The target is a type II toxin-antitoxin system RelE/ParE family toxin from Methanosarcinales.

Target sequence: MTYRVVTTPRFEKETKVLFKKDPVLFNRFKKAATSIRDNPECGKPLRNVLKGYRRVHVGHFVLIYEIDGDNNIITLVSFTHHDKAY

Starting binder sequence: MELEEIVKMVRKVDKLSDKELEELIKKIRKYAKENKSDEDGLVALIVIQEIIRRVAAKAAKEGKLSKRKYKKILKLLEIIEELIKKNMKAMQ

All structures and binding outcomes described here are computational predictions, and none has been measured.

## Mutant 1: N87Q

The N87Q mutant is predicted to match the affinity of the starting design, which serves as the template. Position 87 lies in the binder's fourth helix, where neither asparagine nor the longer glutamine makes a persistent contact with the target. The replacement is not retained.

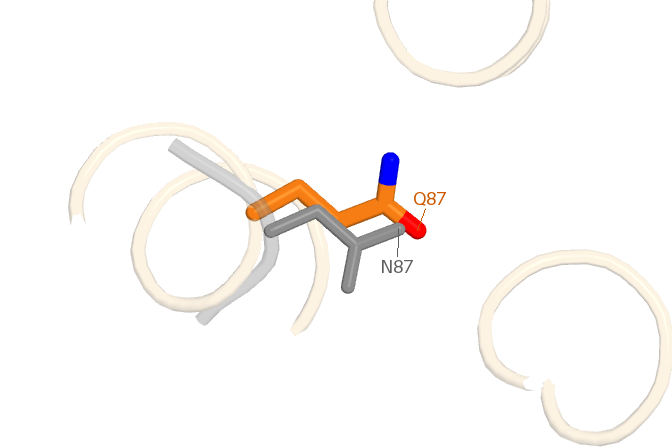
N87Q, with no target residue near enough to draw; in the close-ups the old side chain is gray, the new one orange and target residues blue. In every panel, a dashed line is a polar contact in that particular model; the discussion ignores those that don't recur across predictions.

## Mutant 2: E50P

The binder is changed by E50P, and weaker binding is predicted. In the template, E50 of the third helix rests against target V77, whereas proline only grazes V77 and Y53. Proline also lacks the backbone amide hydrogen that a helix needs, so the loss may reflect both poorer packing and strain in the helix. The template is unchanged.

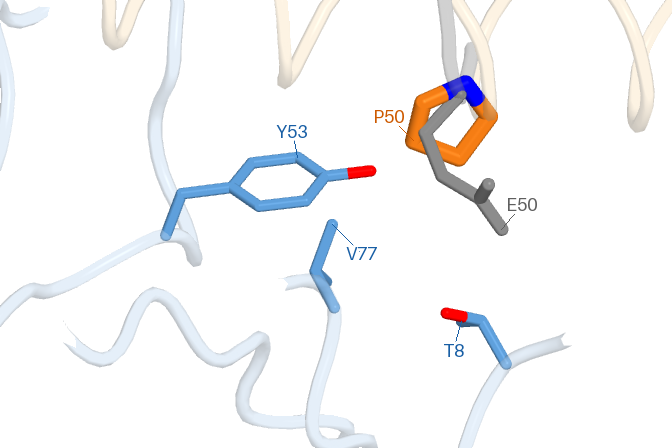
E50P beside target T8, Y53 and V77.

## Mutant 3: A44M/I46Q

If A44M/I46Q is introduced into the third helix, binding is expected to be poorer. Binder A44 scarcely reaches target L50, while methionine packs against L46, R47 and L50. Binder I46 lies against target R10, I64 and T80; glutamine keeps the I64 contact and hydrogen bonds to T80, but leaves R10. Binder I84 also parts from R10, and binder R53 brings a like charge near it, although binder Q92 gains contact with target D83.

A polar amide in a partly hydrophobic site is a plausible cause of the loss, but the two effects cannot be separated. Neither replacement is kept.

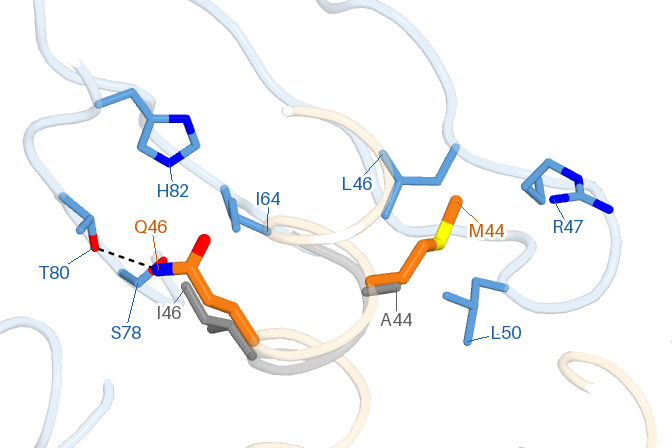
A44M/I46Q among target L46, R47, L50, I64 and T80.

## Mutant 4: Y31W

Y31W leaves predicted affinity about level. Y31, in the binder's second helix, has no lasting target contact in this template, and the larger tryptophan ring merely brushes target R47. Binder R53 again approaches target R10, so that pairing of positive charges need not carry an evident cost. The template stands.

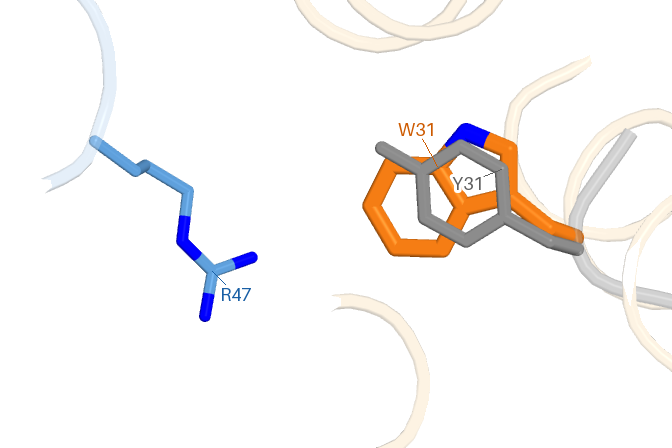
Y31W near target R47.

## Mutant 5: L3Y/I46Q

The binder receives L3Y/I46Q, and a large impairment of binding is predicted. Tyrosine at position 3, in the first helix, lies against target R47 and V49 just as leucine does. Q46 retains target I64 and hydrogen bonds to T80 and H82, but again gives up R10. Elsewhere, binder D40 gains a salt bridge to target K44 and binder L42 meets H82, while binder I84 and M91 lose R10 and H82, respectively, and binder R53 nears R10.

Both mutants containing I46Q fare worse, which suggests that new hydrogen bonds do not compensate for isoleucine's packing. The contacts do not make clear why this loss is the larger, and the pair is discarded.

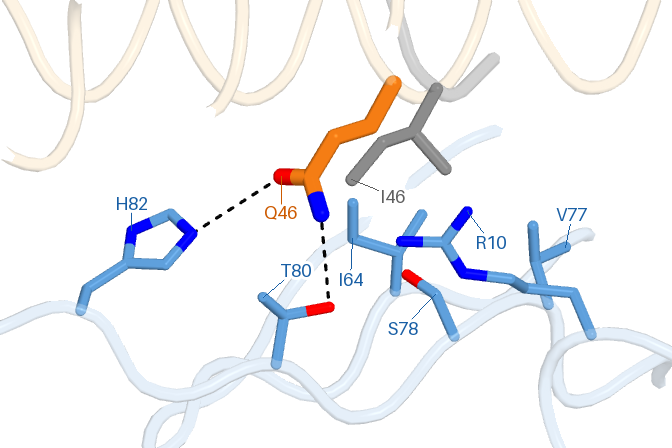
I46Q with target R10, I64, T80 and H82.

## Mutant 6: E39R

If E39R is made, binding is predicted to be far poorer. E39, in the third helix, forms a salt bridge with target R55 and both hydrogen bonds to and packs against H57 and H82. Arginine keeps only the packing against H82 and adds a hydrogen bond to the backbone of target H81. Binder I46 and M88 also lose target T80, and binder M91 loses H82; a new hydrogen bond from binder R54 to target T75 apparently does little to offset this.

Reversing the charge beside R55 probably disrupts a polar network that also positions the surrounding interface. The template retains E39.

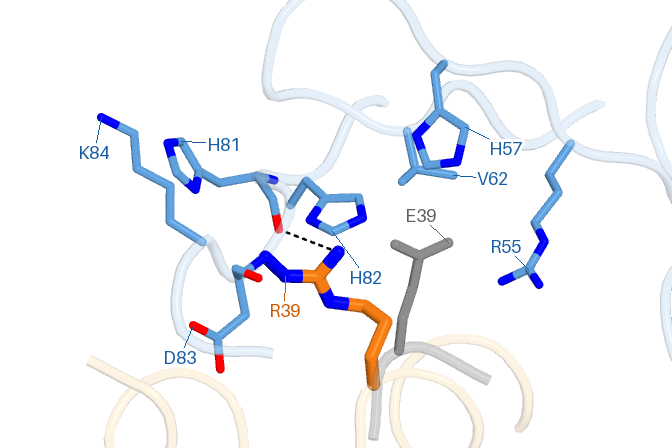
E39R with target R55, H57, H81 and H82.

## Mutant 7: L3M

For L3M, the prediction is parity with the template. Leucine contacts target R47 and V49, whereas the more flexible methionine settles against L50, and binder R53 again lies close to target R10. One hydrophobic contact seems able to stand in for another on this target loop. L3 is kept.

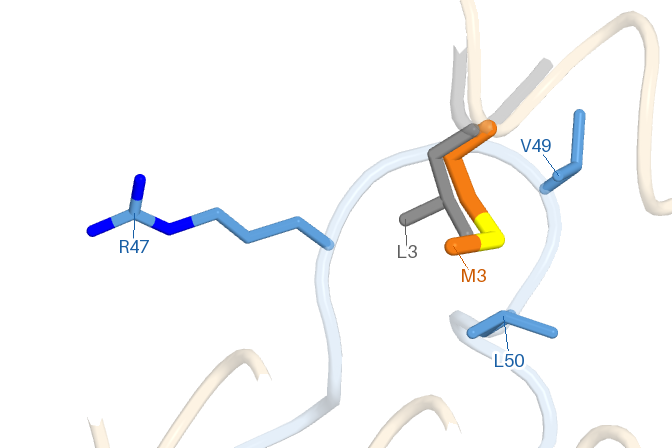
L3M beside target R47, V49 and L50.

## Mutant 8: E81L/M91F

The fourth helix is altered by E81L/M91F, with a predicted decline in binding. Binder E81 forms a salt bridge with target R10, which the uncharged leucine hardly reaches. Phenylalanine at position 91 preserves methionine's contact with target H82, and binder R53 gains packing against target P9. The missing salt bridge is the likelier explanation, though neither replacement is tested alone. Neither is carried forward.

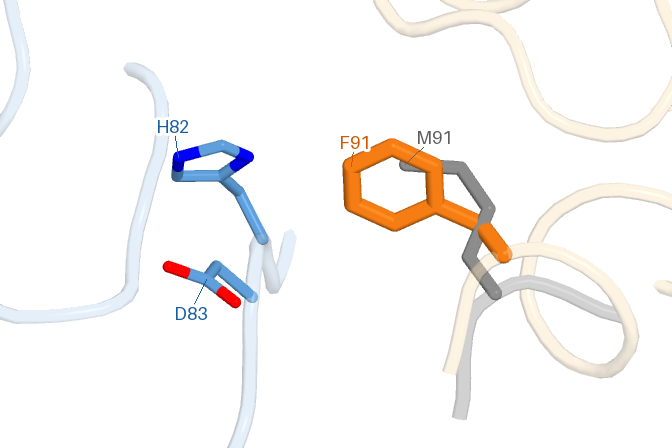
M91F next to target H82 and D83.

## Mutant 9: V7Y

If V7Y is placed in the first helix, binding is expected to be comparable. Both valine and tyrosine pack against target V49 and L50. With the larger ring present, binder L3 gains contact with L50, while binder R11 loses its hydrogen bond to the V49 backbone. These changes may roughly cancel, and the template keeps V7.

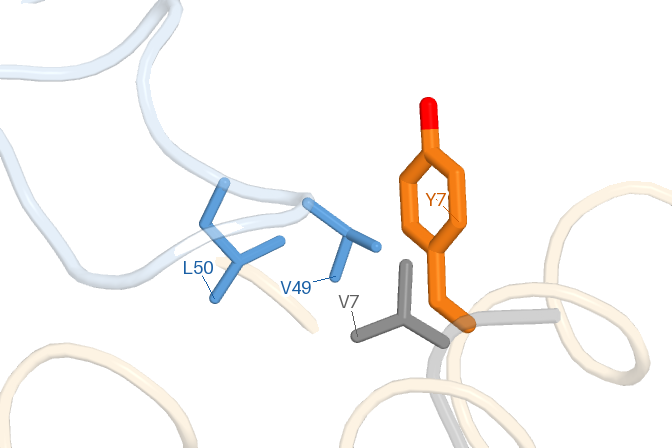
V7Y against target V49 and L50.

## Mutant 10: E39H/E81Y

The E39H/E81Y mutant shows a large loss of predicted affinity. H39 packs against target V62 and H82, but lacks the salt bridge to R55 and the hydrogen bonds to H57 and H82. Y81 exchanges the salt bridge with target R10 for a hydrogen bond to target K13. Binder I46 also separates from target I64 and T80, and binder M91 from H82.

The individual costs are unresolved, but the result agrees with E39R and E81L/M91F in suggesting that these target arginines favor acidic partners. The template is unchanged.

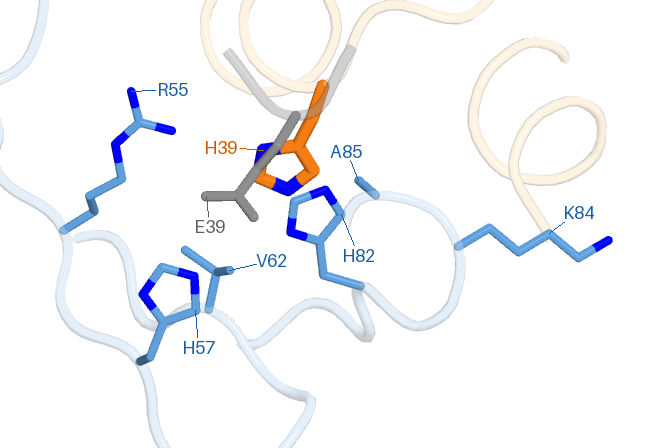
E39H with target R55, H57, V62 and H82.

## Mutant 11: Y31F/M88I

The binder is changed by Y31F/M88I, and no net effect on binding is predicted. Neither ring at position 31 engages the target steadily, while isoleucine at position 88, in the fourth helix, reproduces methionine's contact with target T80. Either hydrophobic side chain appears adequate there, and the pair is not adopted.

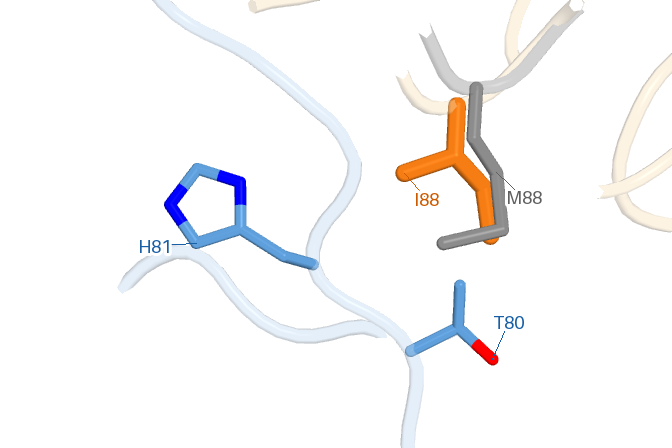
M88I beside target T80 and H81.

## Mutant 12: A44E

If A44E is made, binding is predicted to be better. Alanine makes only marginal contact with target L50. Glutamate is long enough to pack against L50, and its carboxylate forms a salt bridge with target R47, so it suits both the hydrophobic and the charged parts of this loop. Methionine at the same position, tested only alongside I46Q, offers packing but no charge.

The gain comes even though binder I84 loses target R10 and binder M88 loses target T80, which suggests that those contacts are secondary. The A44E mutant becomes the template.

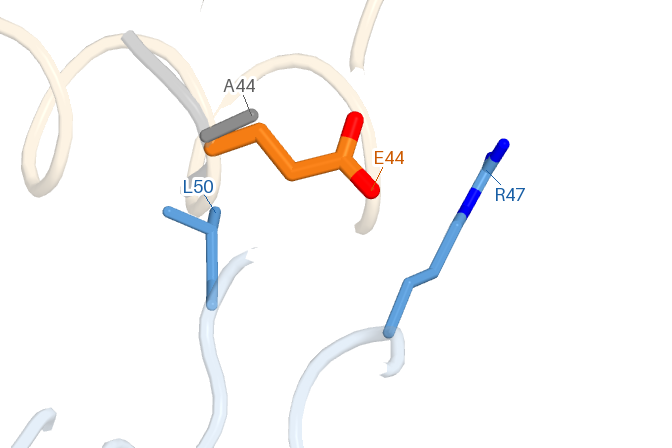
A44E with target R47 and L50.

## Mutant 13: K26R/Y31F

K26R/Y31F gives about the same predicted affinity as the new template. Both positions lie in the second helix. Neither lysine nor arginine at position 26 holds a target contact, and phenylalanine, like tyrosine, only skims target R47. Binder L3 gains contact with R47 to no evident benefit, and neither replacement is retained.

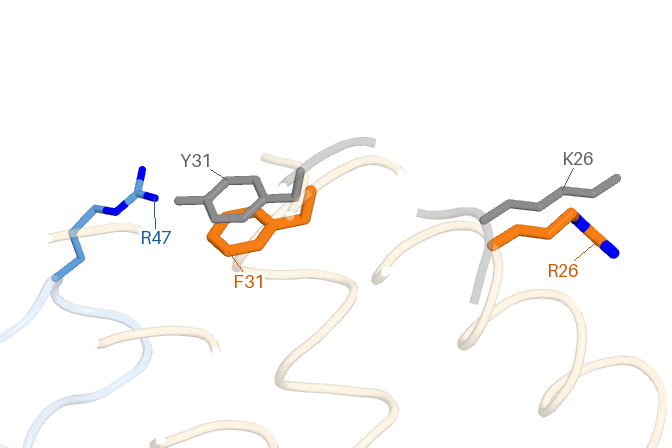
K26R/Y31F with target R47.

## Mutant 14: E4D/L77R

The template is modified by E4D/L77R, and enhanced binding is predicted. Aspartate at position 4, in the first helix, rests against target V49 as glutamate does. Position 77, in the fourth helix, has no stable target contact as either leucine or arginine. Elsewhere, binder L3 moves from target V49 to L50, and binder R53 packs against target P9.

These small shifts do not clearly account for the gain, and neither replacement can be credited alone. Both join A44E in the template.

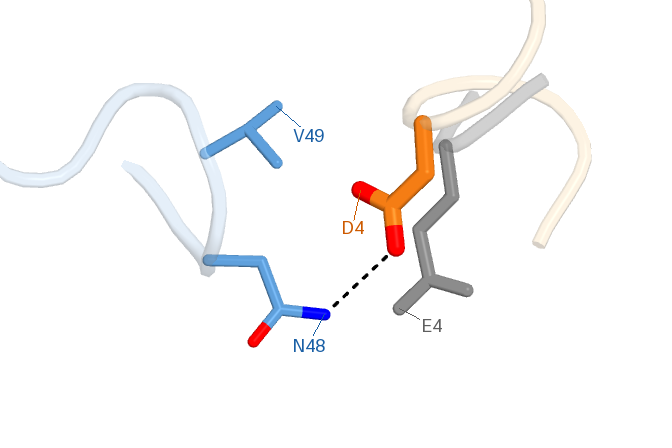
E4D beside target N48 and V49.

## Mutant 15: Y31I

If Y31I is introduced, binding is expected to remain similar. In the current template Y31 hydrogen bonds to target R47, whereas isoleucine makes no sustained contact; binder R54 meanwhile gains a hydrogen bond to target Y53. The tyrosine's bond therefore seems dispensable, perhaps because binder E44 already pairs with R47 in the template. Y31 stays in place.

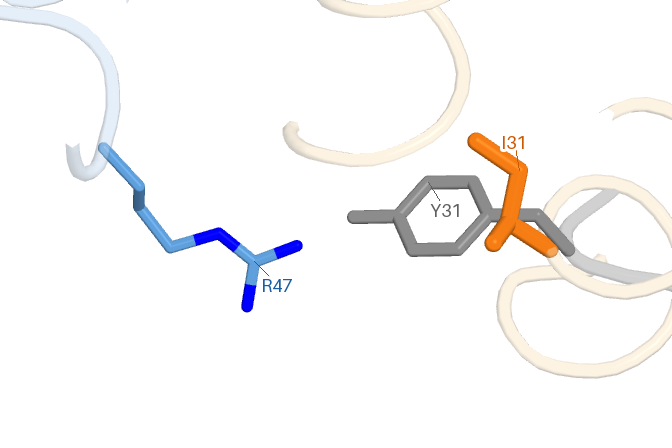
Y31I near target R47.

## Mutant 16: M91L

The M91L mutant is on a par with the template in predicted affinity. Methionine, near the end of the fourth helix, packs against target H82, while leucine loses that contact and only grazes D83. This packing probably contributes little, and its loss in the E39 mutants may be a symptom of wider disruption. The template keeps M91.

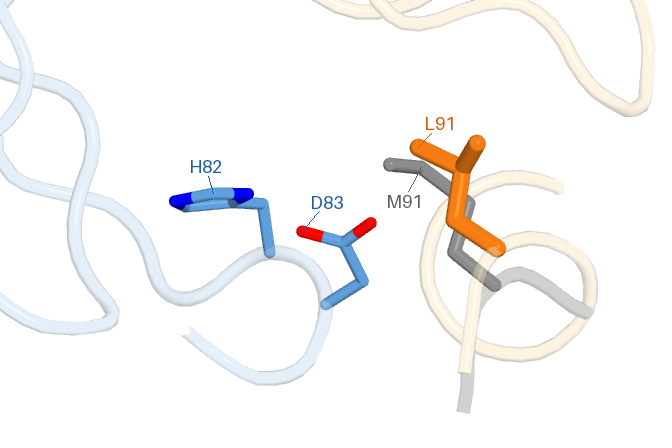
M91L with target H82 and D83.

## Mutant 17: E50A/R54K

The third helix is changed by E50A/R54K, and impaired binding is predicted. Binder E50 now packs against target T8 and V77, but alanine is too short to do more than brush V77. Lysine at position 54 maintains arginine's salt bridge with target E66, and binder L3 shifts from target L50 back to V49.

Together with E50P, the result suggests that position 50 needs a side chain long enough to cover V77, although a cost from R54K cannot be excluded. Both replacements are dropped.

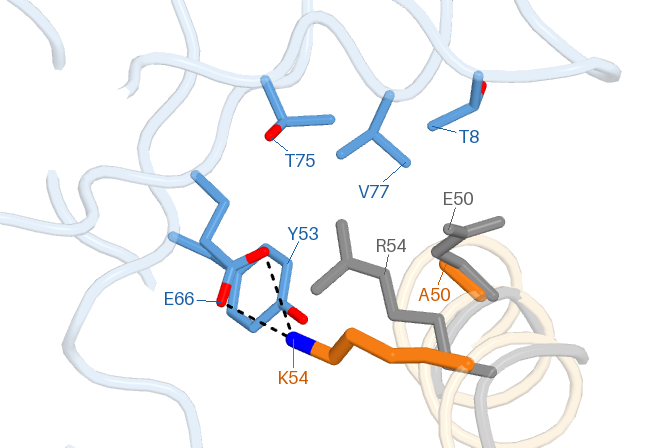
E50A/R54K with target T8, E66 and V77.

## Mutant 18: D4N

If D4N is made, binding is predicted to be comparable. Asparagine is close to aspartate in size and keeps the contact with target V49, so the negative charge at this position appears unnecessary. The template is unchanged.

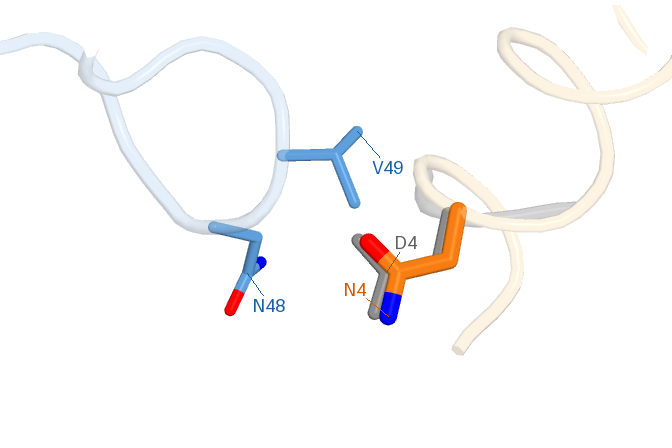
D4N beside target N48 and V49.

## The final design and the target's preferences

The best design overall carries E4D/A44E/L77R. It is predicted to bind far better than the starting design, and its interface is modelled with confidence.

Final binder sequence: MELDEIVKMVRKVDKLSDKELEELIKKIRKYAKENKSDEDGLVELIVIQEIIRRVAAKAAKEGKLSKRKYKKILKLREIIEELIKKNMKAMQ

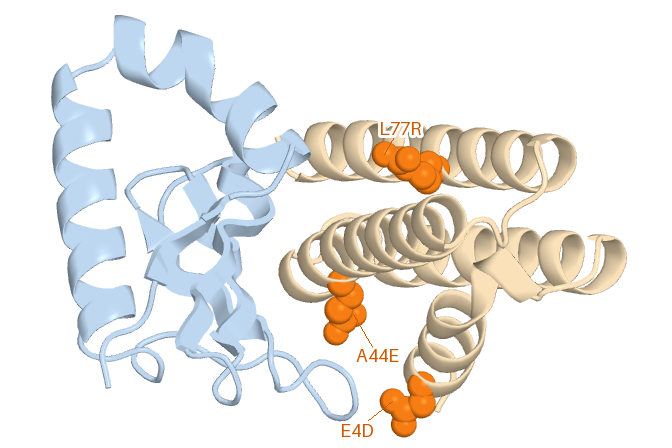
The final complex, with the target in pale blue, the binder in pale orange and side chains that differ from the start as orange spheres.

The predictions favor a binder whose third helix meets the target's arginines with acidic side chains. The clearest cases are binder E39, which engages target R55, H57 and H82, and binder E44, which pairs with target R47 while packing against L50. Binder E81 opposite target R10 is also favored, though the evidence comes only from double mutants. The salt bridges from binder D40 to target R55 and from binder R54 to target E66 complete the charge pattern, but no replacement tests their removal.

Among these charges, the models favor close packing: a hydrophobic residue at binder position 46 against target R10, I64 and T80, and a long side chain at position 50 over target T8 and V77. Binder V43, V47 and I51, which are never varied, cover target L46, L50, Y53 and I64. Binder positions 4, 7, 26, 31, 87, 88 and 91 tolerate certain replacements with little predicted change, and position 3 accepts methionine.

The changes to avoid, on these predictions, are a positive charge at position 39 and proline at position 50. With less certainty, the same holds for histidine at 39, glutamine at 46, alanine at 50 and loss of the acid at 81.